The site on this histidine kinase from Rhodospirillales posed a mixed chemical problem. Its helices carry leucine, valine and methionine side chains close to arginines, so an antibody Fv had to cover nonpolar surface while accommodating charged groups that are costly to strip of water.

All structures and changes in binding described here are computational predictions, not measured results.

Target sequence: MTRILLSSANPSGKRTEEILSEIRSDLLVRMVGYGQDPRREMRAILDNNVRILGLLTEAIRLAEENSRVLDQG

Starting Fv: VH: EVQLVESGGGLVQPGRSLRLSCAASGFTFDDYFMNWVRQAPGKGLEWVSGILSKSGFISYADSVQGRFTISRDNGKNSLYLQMNSLRAEDTALYFCAKTEGFRGFLGGMDVWGQGTMVTVSS VL: QSELTQPRSVSGSPGQSVTISCTGSSSNIGFGLYVHWYQQHPGKAPKLLISGNSNRPSGVPDRFSGSKSGNTASLTISGLQAEDEADYYCQSLDTRNVVHVFGTGTDVTVL

The two are predicted to dock like this:
């Protein structure tokens, strides 16, 4: 039994794109805080987080495509 | 001196393609998030797309998603915008813009080019 | 929706203060993301005026100030001068698609 994702067996669950979008939003909040810190090591963390944002954005796009297909049928 | 110079604009028919270029100088091009921003005649600013090469991050406004492709060639200090399936509503002055380094991706656009005009008309 | 709402125009006499509002939503300004402001004179490229809500880049006079509360950011021009007559745009990131969005623009007129 899945504990997070929406399914017929878990009707109170969330879509994959919804969960990933929540994670991406929370990451953006953290990045605002990091962007106020001038230390050099914070730049490396910001760079990694931008890469993570890109990966999440692509994952969300693919999950949305799957949802569109499933909703059609 | 930091400079951005756009080129490649022109008059094209709907449904056709056009490729814009932006030549950058005076800064370490690879390190910065780069943007395309457009302004239709007499209208406001609309962000079109952005790219950060080190992260592979690319983003598009909904209005151009699937039709436009942003890219960069760091060896040539150049930013590109491939515009396919052009529509009349794509008519605008297209600016190349550099995001400041301090806030990274979340920063403001601190250097702008003068723009290149794209007109999509029958 | 892909834009932040600004008043169409604002006017003031030389030496007065004017304030430009920029209203977004919980997915952008209200989420807590940075707001930036740009000044654009006719026929010119935009110029970054305020970054990170309230920071003035080098060369921007201290009569320009920015602030943010809730879903609204504000740009205040104190001691209005003739050269401040221009269009002003706010800008923020929108978390729904991780895209930048501009405000609708405000025409400032010096009377």
């Amino acid at each position: 039994m899945t504990r997070i994702l929406l399914s017929s067996a878990n009707p109170s669950g969330k879509r994959t794109e919804e969960i990933l979008s929540e994670i991406r939003s929370d990451l953006l909040v953290r990045m605002v805080g990091y962007g106020q810190d001038p230390r050099r090591e914070m730049r490396a963390i910001l760079d990694n987080n931008v890469r993570i944002l890109g990966l999440l954005t692509e994952a969300i796009r693919l999950a949305e495509e799957n949802s569109r297909v499933l909703d059609q049928g | 001196e930091v400079q951005l110079v756009e080129s490649g604009g022109g008059l094209v028919q709907p449904g056709r393609s056009l490729r814009l270029s932006c030549a950058a100088s005076g800064f370490t091009f690879d390190d910065y998030f780069m943007n395309w921003v457009r302004q239709a005649p007499g209208k406001g600013l609309e962000w079109v797309s952005g790219i950060l090469s080190k992260s592979g991050f690319i983003s598009y406004a909904d209005s151009v998603q699937g039709r436009f492709t942003i890219s960069r060639d760091n060896g040539k200090n150049s930013l590109y915008l491939q515009m396919n399936s052009l529509r009349a509503e794509d008519t605008a002055l297209y600016f190349c813009a550099k995001t400041e380094g301090f806030r990274g991706f979340l920063g403001g656009m601190d250097v702008w080019g003068q723009g290149t005009m794209v007109t999509v008309s029958s | 929706q892909s834009e932040l709402t600004q008043p169409r125009s604002v006017s003031g006499s030389p030496g007065q203060s004017v304030t430009i509002s920029c209203t977004g939503s919980s997915s952008n300004i209200g989420f807590g993301l940075y707001v930036h402001w740009y000044q654009q004179h006719p026929g010119k490229a935009p110029k970054l005026l305020i970054s990170g809500n309230s920071n003035r880049p080098s060369g921007v006079p201290d009569r320009f100030s920015g602030s943010k509360s809730g879903n609204t950011a504000s740009l205040t021009i104190s001691g209005l001068q003739a050269e401040d007559e221009a269009d002003y745009y706010c800008q923020s990131l929108d978390t729904r698609n991780v895209v930048h969005v501009f405000g609708t623009g405000t025409d400032v007129t010096v009377l």

Antibody residues are marked heavy or light and numbered sequentially along each chain; unmarked residues belong to the target.

## Round 1: heavy 56

Heavy Gly56→Asp added an acid to CDR-H2 of the starting design, whose placement was too uncertain to assign contacts. The variant ranked better and became the current lead. The aspartate lay against Arg51 and formed a salt bridge, which probably helped locate the loop on the helix.

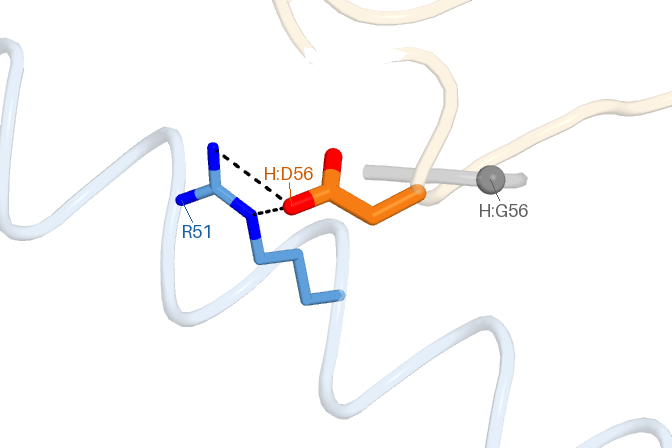
Heavy Gly56→Asp beside Arg51, with the old residue in gray, the new one in orange and the target in blue. Only one of the repeated predictions is pictured each time, with dashes for its possible hydrogen bonds; only those that persist from model to model count as bonds in the text.

## Round 2: heavy 102 and 105

Heavy Phe102→Leu/Phe105→Lys replaced two CDR-H3 rings, the first resting on Gln36 and Pro38, the second on Val50. Predicted affinity fell sharply, and the Fv could no longer be placed reliably. A lysine charge beside nonpolar Val50 is a plausible cause, though the two mutations were not separated.

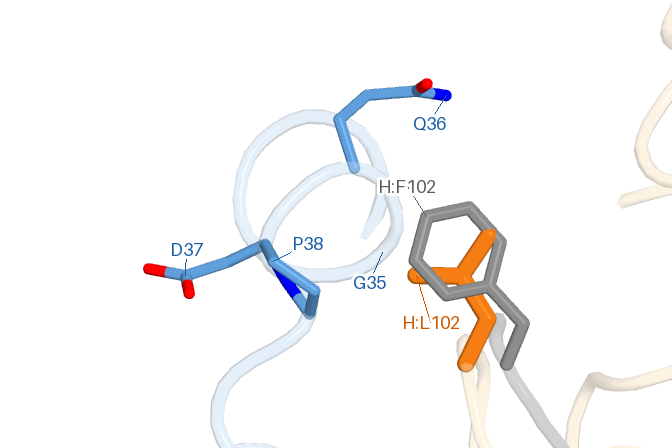
Heavy Phe102→Leu with Gly35, Gln36, Asp37 and Pro38.

## Round 3: light 31

Light Phe31→Ala trimmed a CDR-L1 ring that covered Ser25, Leu28 and Val29. It came out ahead in the prediction and was kept. The alanine only grazed Val29, and the Fv shifted. Heavy Phe57 reached Leu53, heavy Phe102 exchanged Pro38 for Arg43, and heavy Arg103 formed a salt bridge with Asp47, while heavy Leu52 left Asp47 and Arg51. The ring may have obstructed a better overall fit.

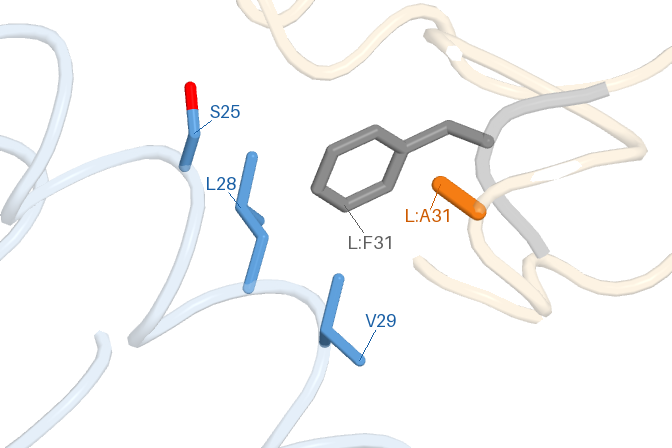
Light Phe31→Ala with Ser25, Leu28 and Val29.

## Round 4: heavy 105

Heavy Phe105→Leu shrank a side chain that now met Leu28, Val50 and Leu53. The ranking hardly moved, and the current lead stayed. Leucine merely brushed Leu28 and Leu53, while light Leu33 gained Leu28. Heavy Arg103 settled against Asp47 but also approached the like charge of Arg51, so gains and losses may have cancelled.

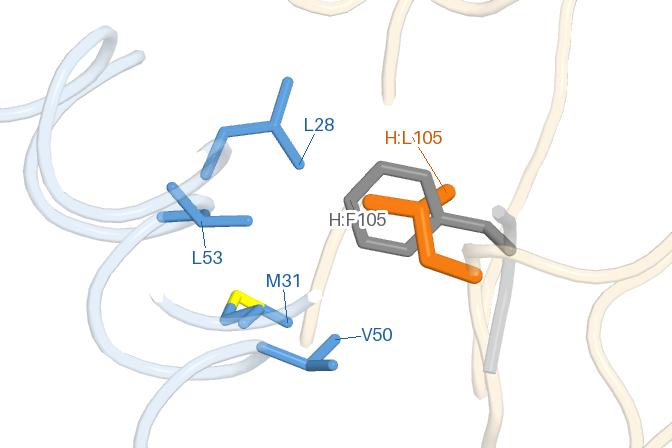
Heavy Phe105→Leu among Leu28, Met31, Val50 and Leu53.

## Round 5: heavy 57 and light 31

Heavy Phe57→Ile/light Ala31→Phe removed the ring on Leu53 and restored one where alanine skimmed Val29. The pair ranked far worse, with no dependable binding geometry. Reversing round 3 probably contributed, but the isoleucine's share is unknown.

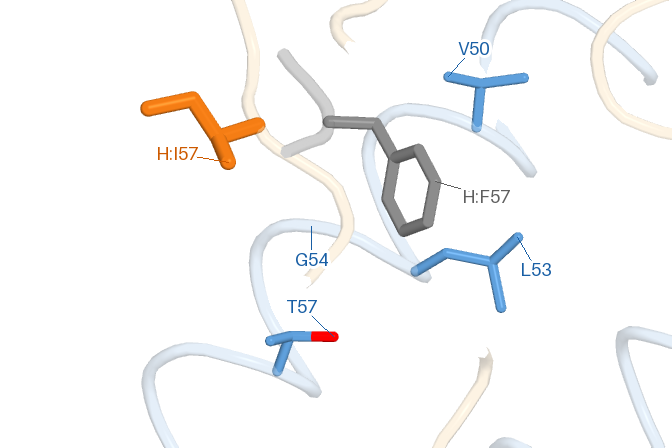
Heavy Phe57→Ile, overlaid on the earlier design's pose, with Val50, Leu53, Gly54 and Thr57.

## Round 6: light 98

Light Val98→Leu lengthened a CDR-L3 side chain seated against Arg24 and Leu28. This variant came out behind in the prediction. The leucine met Leu53 instead, and the Fv moved: heavy Leu52 returned to Arg51 and heavy Phe102 to Gln36 and Pro38, while the contacts gained in round 3 disappeared. The original seat seems to have suited the shorter valine.

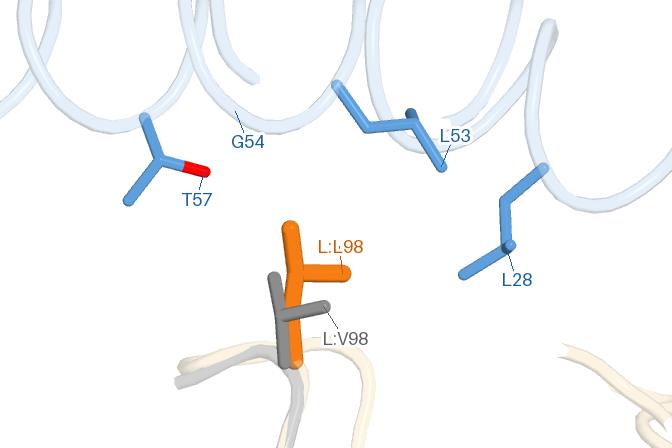
Light Val98→Leu with Leu28, Leu53, Gly54 and Thr57, the old binder overlaid on the new pose.

## Round 7: heavy 56 and 106

Heavy Asp56→Phe/Leu106→Lys changed both the acid paired with Arg51 and a leucine lying on Met31 and Val32. Predicted affinity fell. Phenylalanine still touched Arg51 but could not form the salt bridge, and lysine lay along Val32 and Gly35. Nearby, heavy Phe105 traded Val50 for Met31. Either the lost charge pair or the new charge on nonpolar surface could explain the decline.

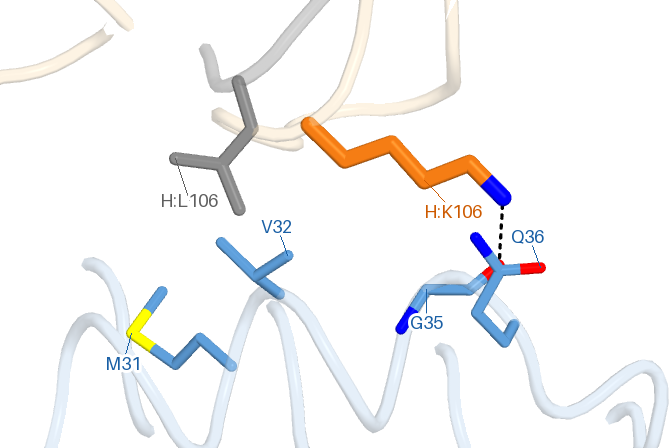
Heavy Leu106→Lys with Met31, Val32, Gly35 and Gln36.

## Round 8: heavy 52 and 105

Heavy Leu52→Ser/Phe105→Leu reduced two side chains that shared Val50, the ring also meeting Leu28 and Leu53. Predicted affinity rose, and both mutations entered the current lead. The new residues made only faint contact, serine with Val50 and leucine with Leu28 and Leu53. Light Leu33 replaced light Thr95 on Leu28, heavy Phe102 left Arg43, and heavy Arg103 lost its bridge to Asp47.

Since heavy Phe105→Leu alone had been neutral, the gain presumably came from the serine or from the combination. Relief of crowding is possible, but the contacts offer no clear explanation.

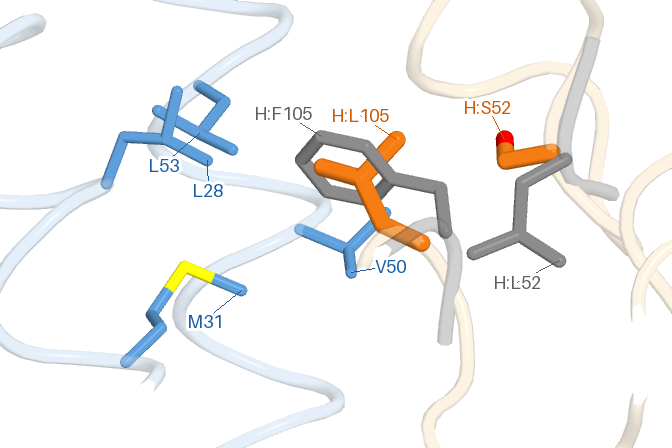
Heavy Leu52→Ser/Phe105→Leu with Leu28, Met31, Val50 and Leu53.

## Round 9: heavy 33 and light 95

Heavy Phe33→Tyr/light Thr95→Val added a hydroxyl to the CDR-H1 ring on Val50 and removed one from the CDR-L3 residue on Ser25. The result came out far behind in the prediction. Tyrosine held no lasting contact, while valine touched Ser25 and Leu28 and had a backbone hydrogen bond with Ser25. Light Tyr34 bonded to the Val32 backbone, but light Leu33 lost Leu28. The altered packing around Leu28 may have mattered, though neither mutation can be blamed alone.

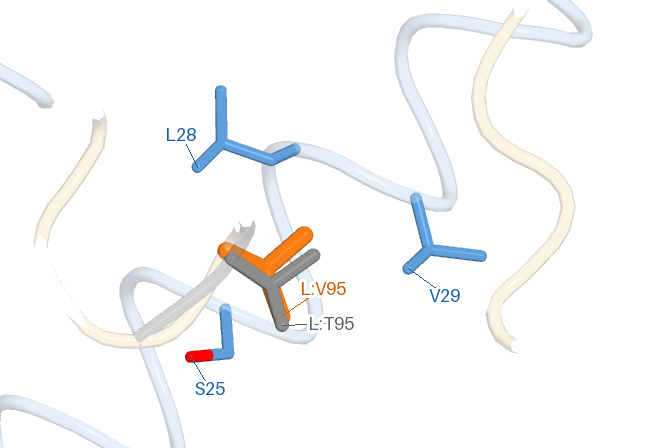
Light Thr95→Val with Ser25, Leu28 and Val29.

## Round 10: heavy 52 and 106

Heavy Ser52→Trp/Leu106→Ile enlarged the residue at the edge of Val50 and moved the branch point of the one on Met31 and Val32. It ranked far worse. Tryptophan pressed against Val50, but isoleucine only skimmed Leu28, Met31 and Val32. Excess bulk at the first position, looser packing at the second, or both may have been responsible.

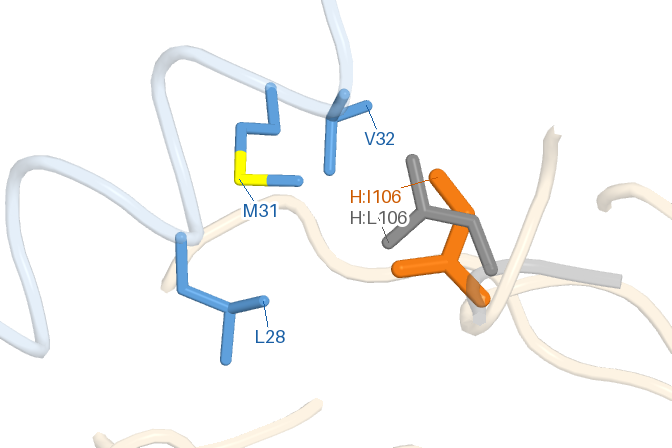
Heavy Leu106→Ile with Leu28, Met31 and Val32.

## Round 11: heavy 56

Heavy Asp56→Arg reversed the charge of a residue that still lay against Arg51, though by now without a defined salt bridge. Predicted affinity fell steeply. The new arginine stayed against Arg51, bringing two positive charges together, and light Leu33 lost Leu28. Repulsion is the likely reason, consistent with the benefit of an acid in round 1.

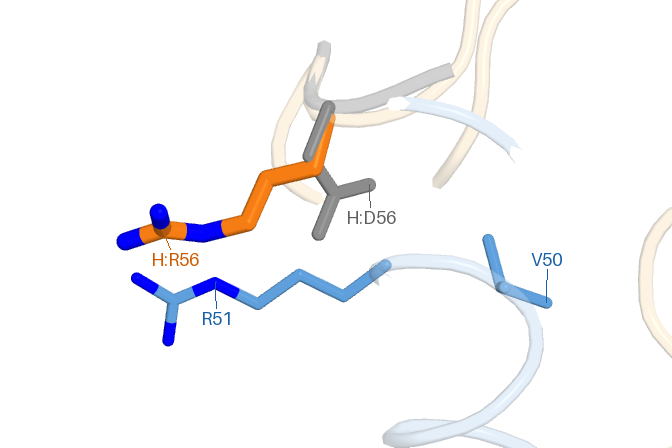
Heavy Asp56→Arg with Val50 and Arg51.

## Round 12: light 93

Light Leu93→Tyr put an aromatic ring at a CDR-L3 contact with Leu28. The variant ranked about level with the current lead and was not retained. Tyrosine kept Leu28, heavy Phe102 regained Arg43, heavy Arg103 again bridged to Asp47, and light Tyr34 bonded to the Gly33 backbone. Either side chain apparently covered Leu28 adequately, and the extra contacts brought no evident advantage.

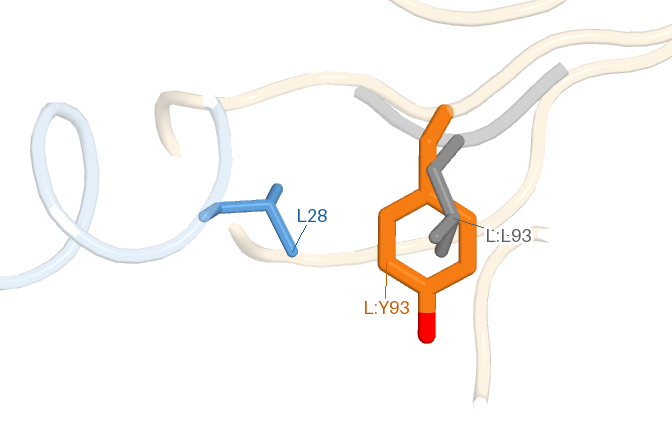
Light Leu93→Tyr beside Leu28.

## Round 13: light 33

Light Leu33→Asn exchanged a CDR-L1 leucine resting on Leu28 for a polar side chain of similar size. The prediction put it far behind. Asparagine left Leu28 and scarcely reached Val32, while light Thr95 picked up Leu28. An amide was probably a poor substitute for hydrocarbon over this nonpolar patch.

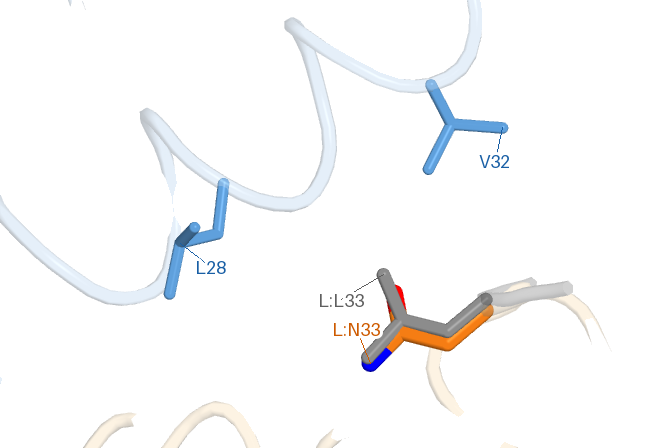
Light Leu33→Asn with Leu28 and Val32.

## Round 14: heavy 58

Heavy Ile58→Leu reshaped a CDR-H2 residue in marginal contact with Thr57. Predicted affinity was essentially unchanged, so isoleucine stayed. Leucine made the same glancing contact, suggesting that this position lay too far out for branching to matter.

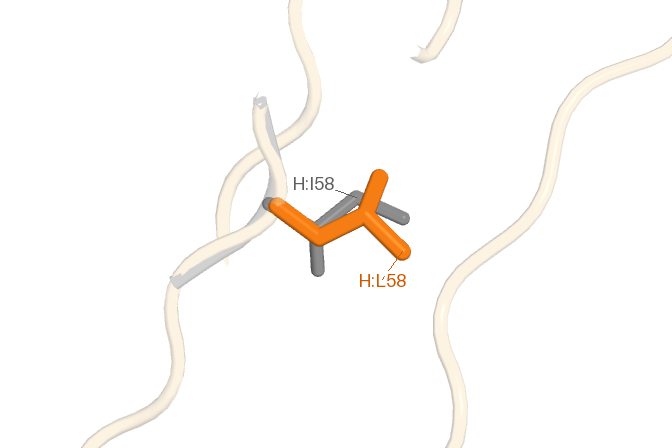
Heavy Ile58→Leu, with no target residue near enough to draw.

## Round 15: heavy 33

Heavy Phe33→Ser removed the ring resting on Val50. It ranked about the same and was not carried forward. Serine had no persistent contact, while light Tyr34 gained a hydrogen bond to the Val32 backbone. The ring's contact thus appeared dispensable, and its loss alone is unlikely to explain round 9.

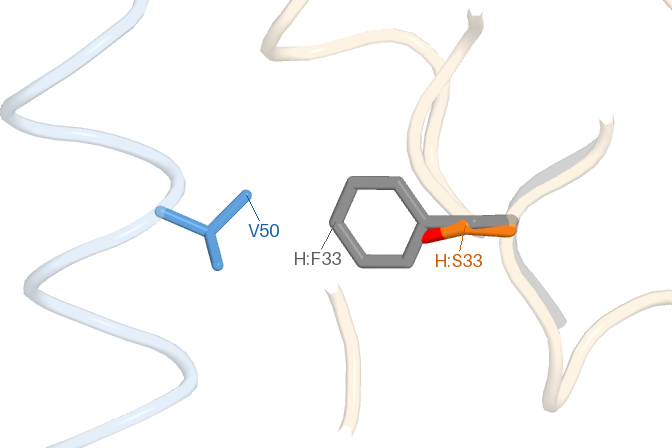
Heavy Phe33→Ser beside Val50.

## The resulting design and the site's preferences

The best design was that of round 8, carrying heavy Leu52→Ser/Gly56→Asp/Phe105→Leu and light Phe31→Ala. It ranked far better than the start, and its interface was modelled with moderate confidence.

Final Fv: VH: EVQLVESGGGLVQPGRSLRLSCAASGFTFDDYFMNWVRQAPGKGLEWVSGISSKSDFISYADSVQGRFTISRDNGKNSLYLQMNSLRAEDTALYFCAKTEGFRGLLGGMDVWGQGTMVTVSS VL: QSELTQPRSVSGSPGQSVTISCTGSSSNIGAGLYVHWYQQHPGKAPKLLISGNSNRPSGVPDRFSGSKSGNTASLTISGLQAEDEADYYCQSLDTRNVVHVFGTGTDVTVL

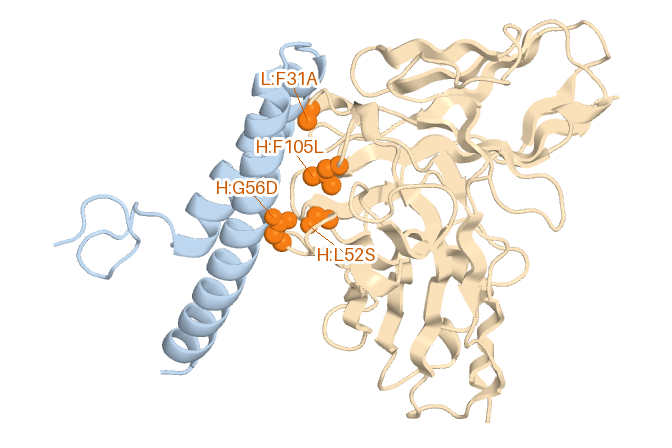
The whole final complex, with the target in pale blue, the binder in pale orange and side chains that differ from the start as orange spheres.

The predictions favor nonpolar cover for Leu28, Met31 and Val32. Light Leu33, Leu93 and Val98 surrounded Leu28, heavy Leu106 lay on Met31 and Val32, and light Tyr34 also met Val32. Alongside them, light Thr95 touched Ser25 and light Arg96 had a backbone hydrogen bond with Arg24. The clearest preferences here were for a hydrophobic residue at light 33 and a compact valine at light 98, whereas light 93 accepted a ring.

On the other helix, the predictions favor an acid at heavy 56 facing Arg51. Heavy Phe57 covered Leu53 and Gly54 and seems worth keeping, although it, like heavy Leu106 and light Thr95, was changed only in paired mutations. Heavy 58 tolerated leucine, and heavy 33 tolerated serine.

Small side chains are favored at light 31 and, less certainly, at heavy 52 together with leucine at heavy 105. The predictions argue against a positive charge at heavy 56 facing Arg51, a polar replacement for light Leu33 and a bulky ring at light 31. On the weaker evidence of paired mutations, they also disfavor lysine at heavy 105 or 106, where the target presents mostly hydrocarbon.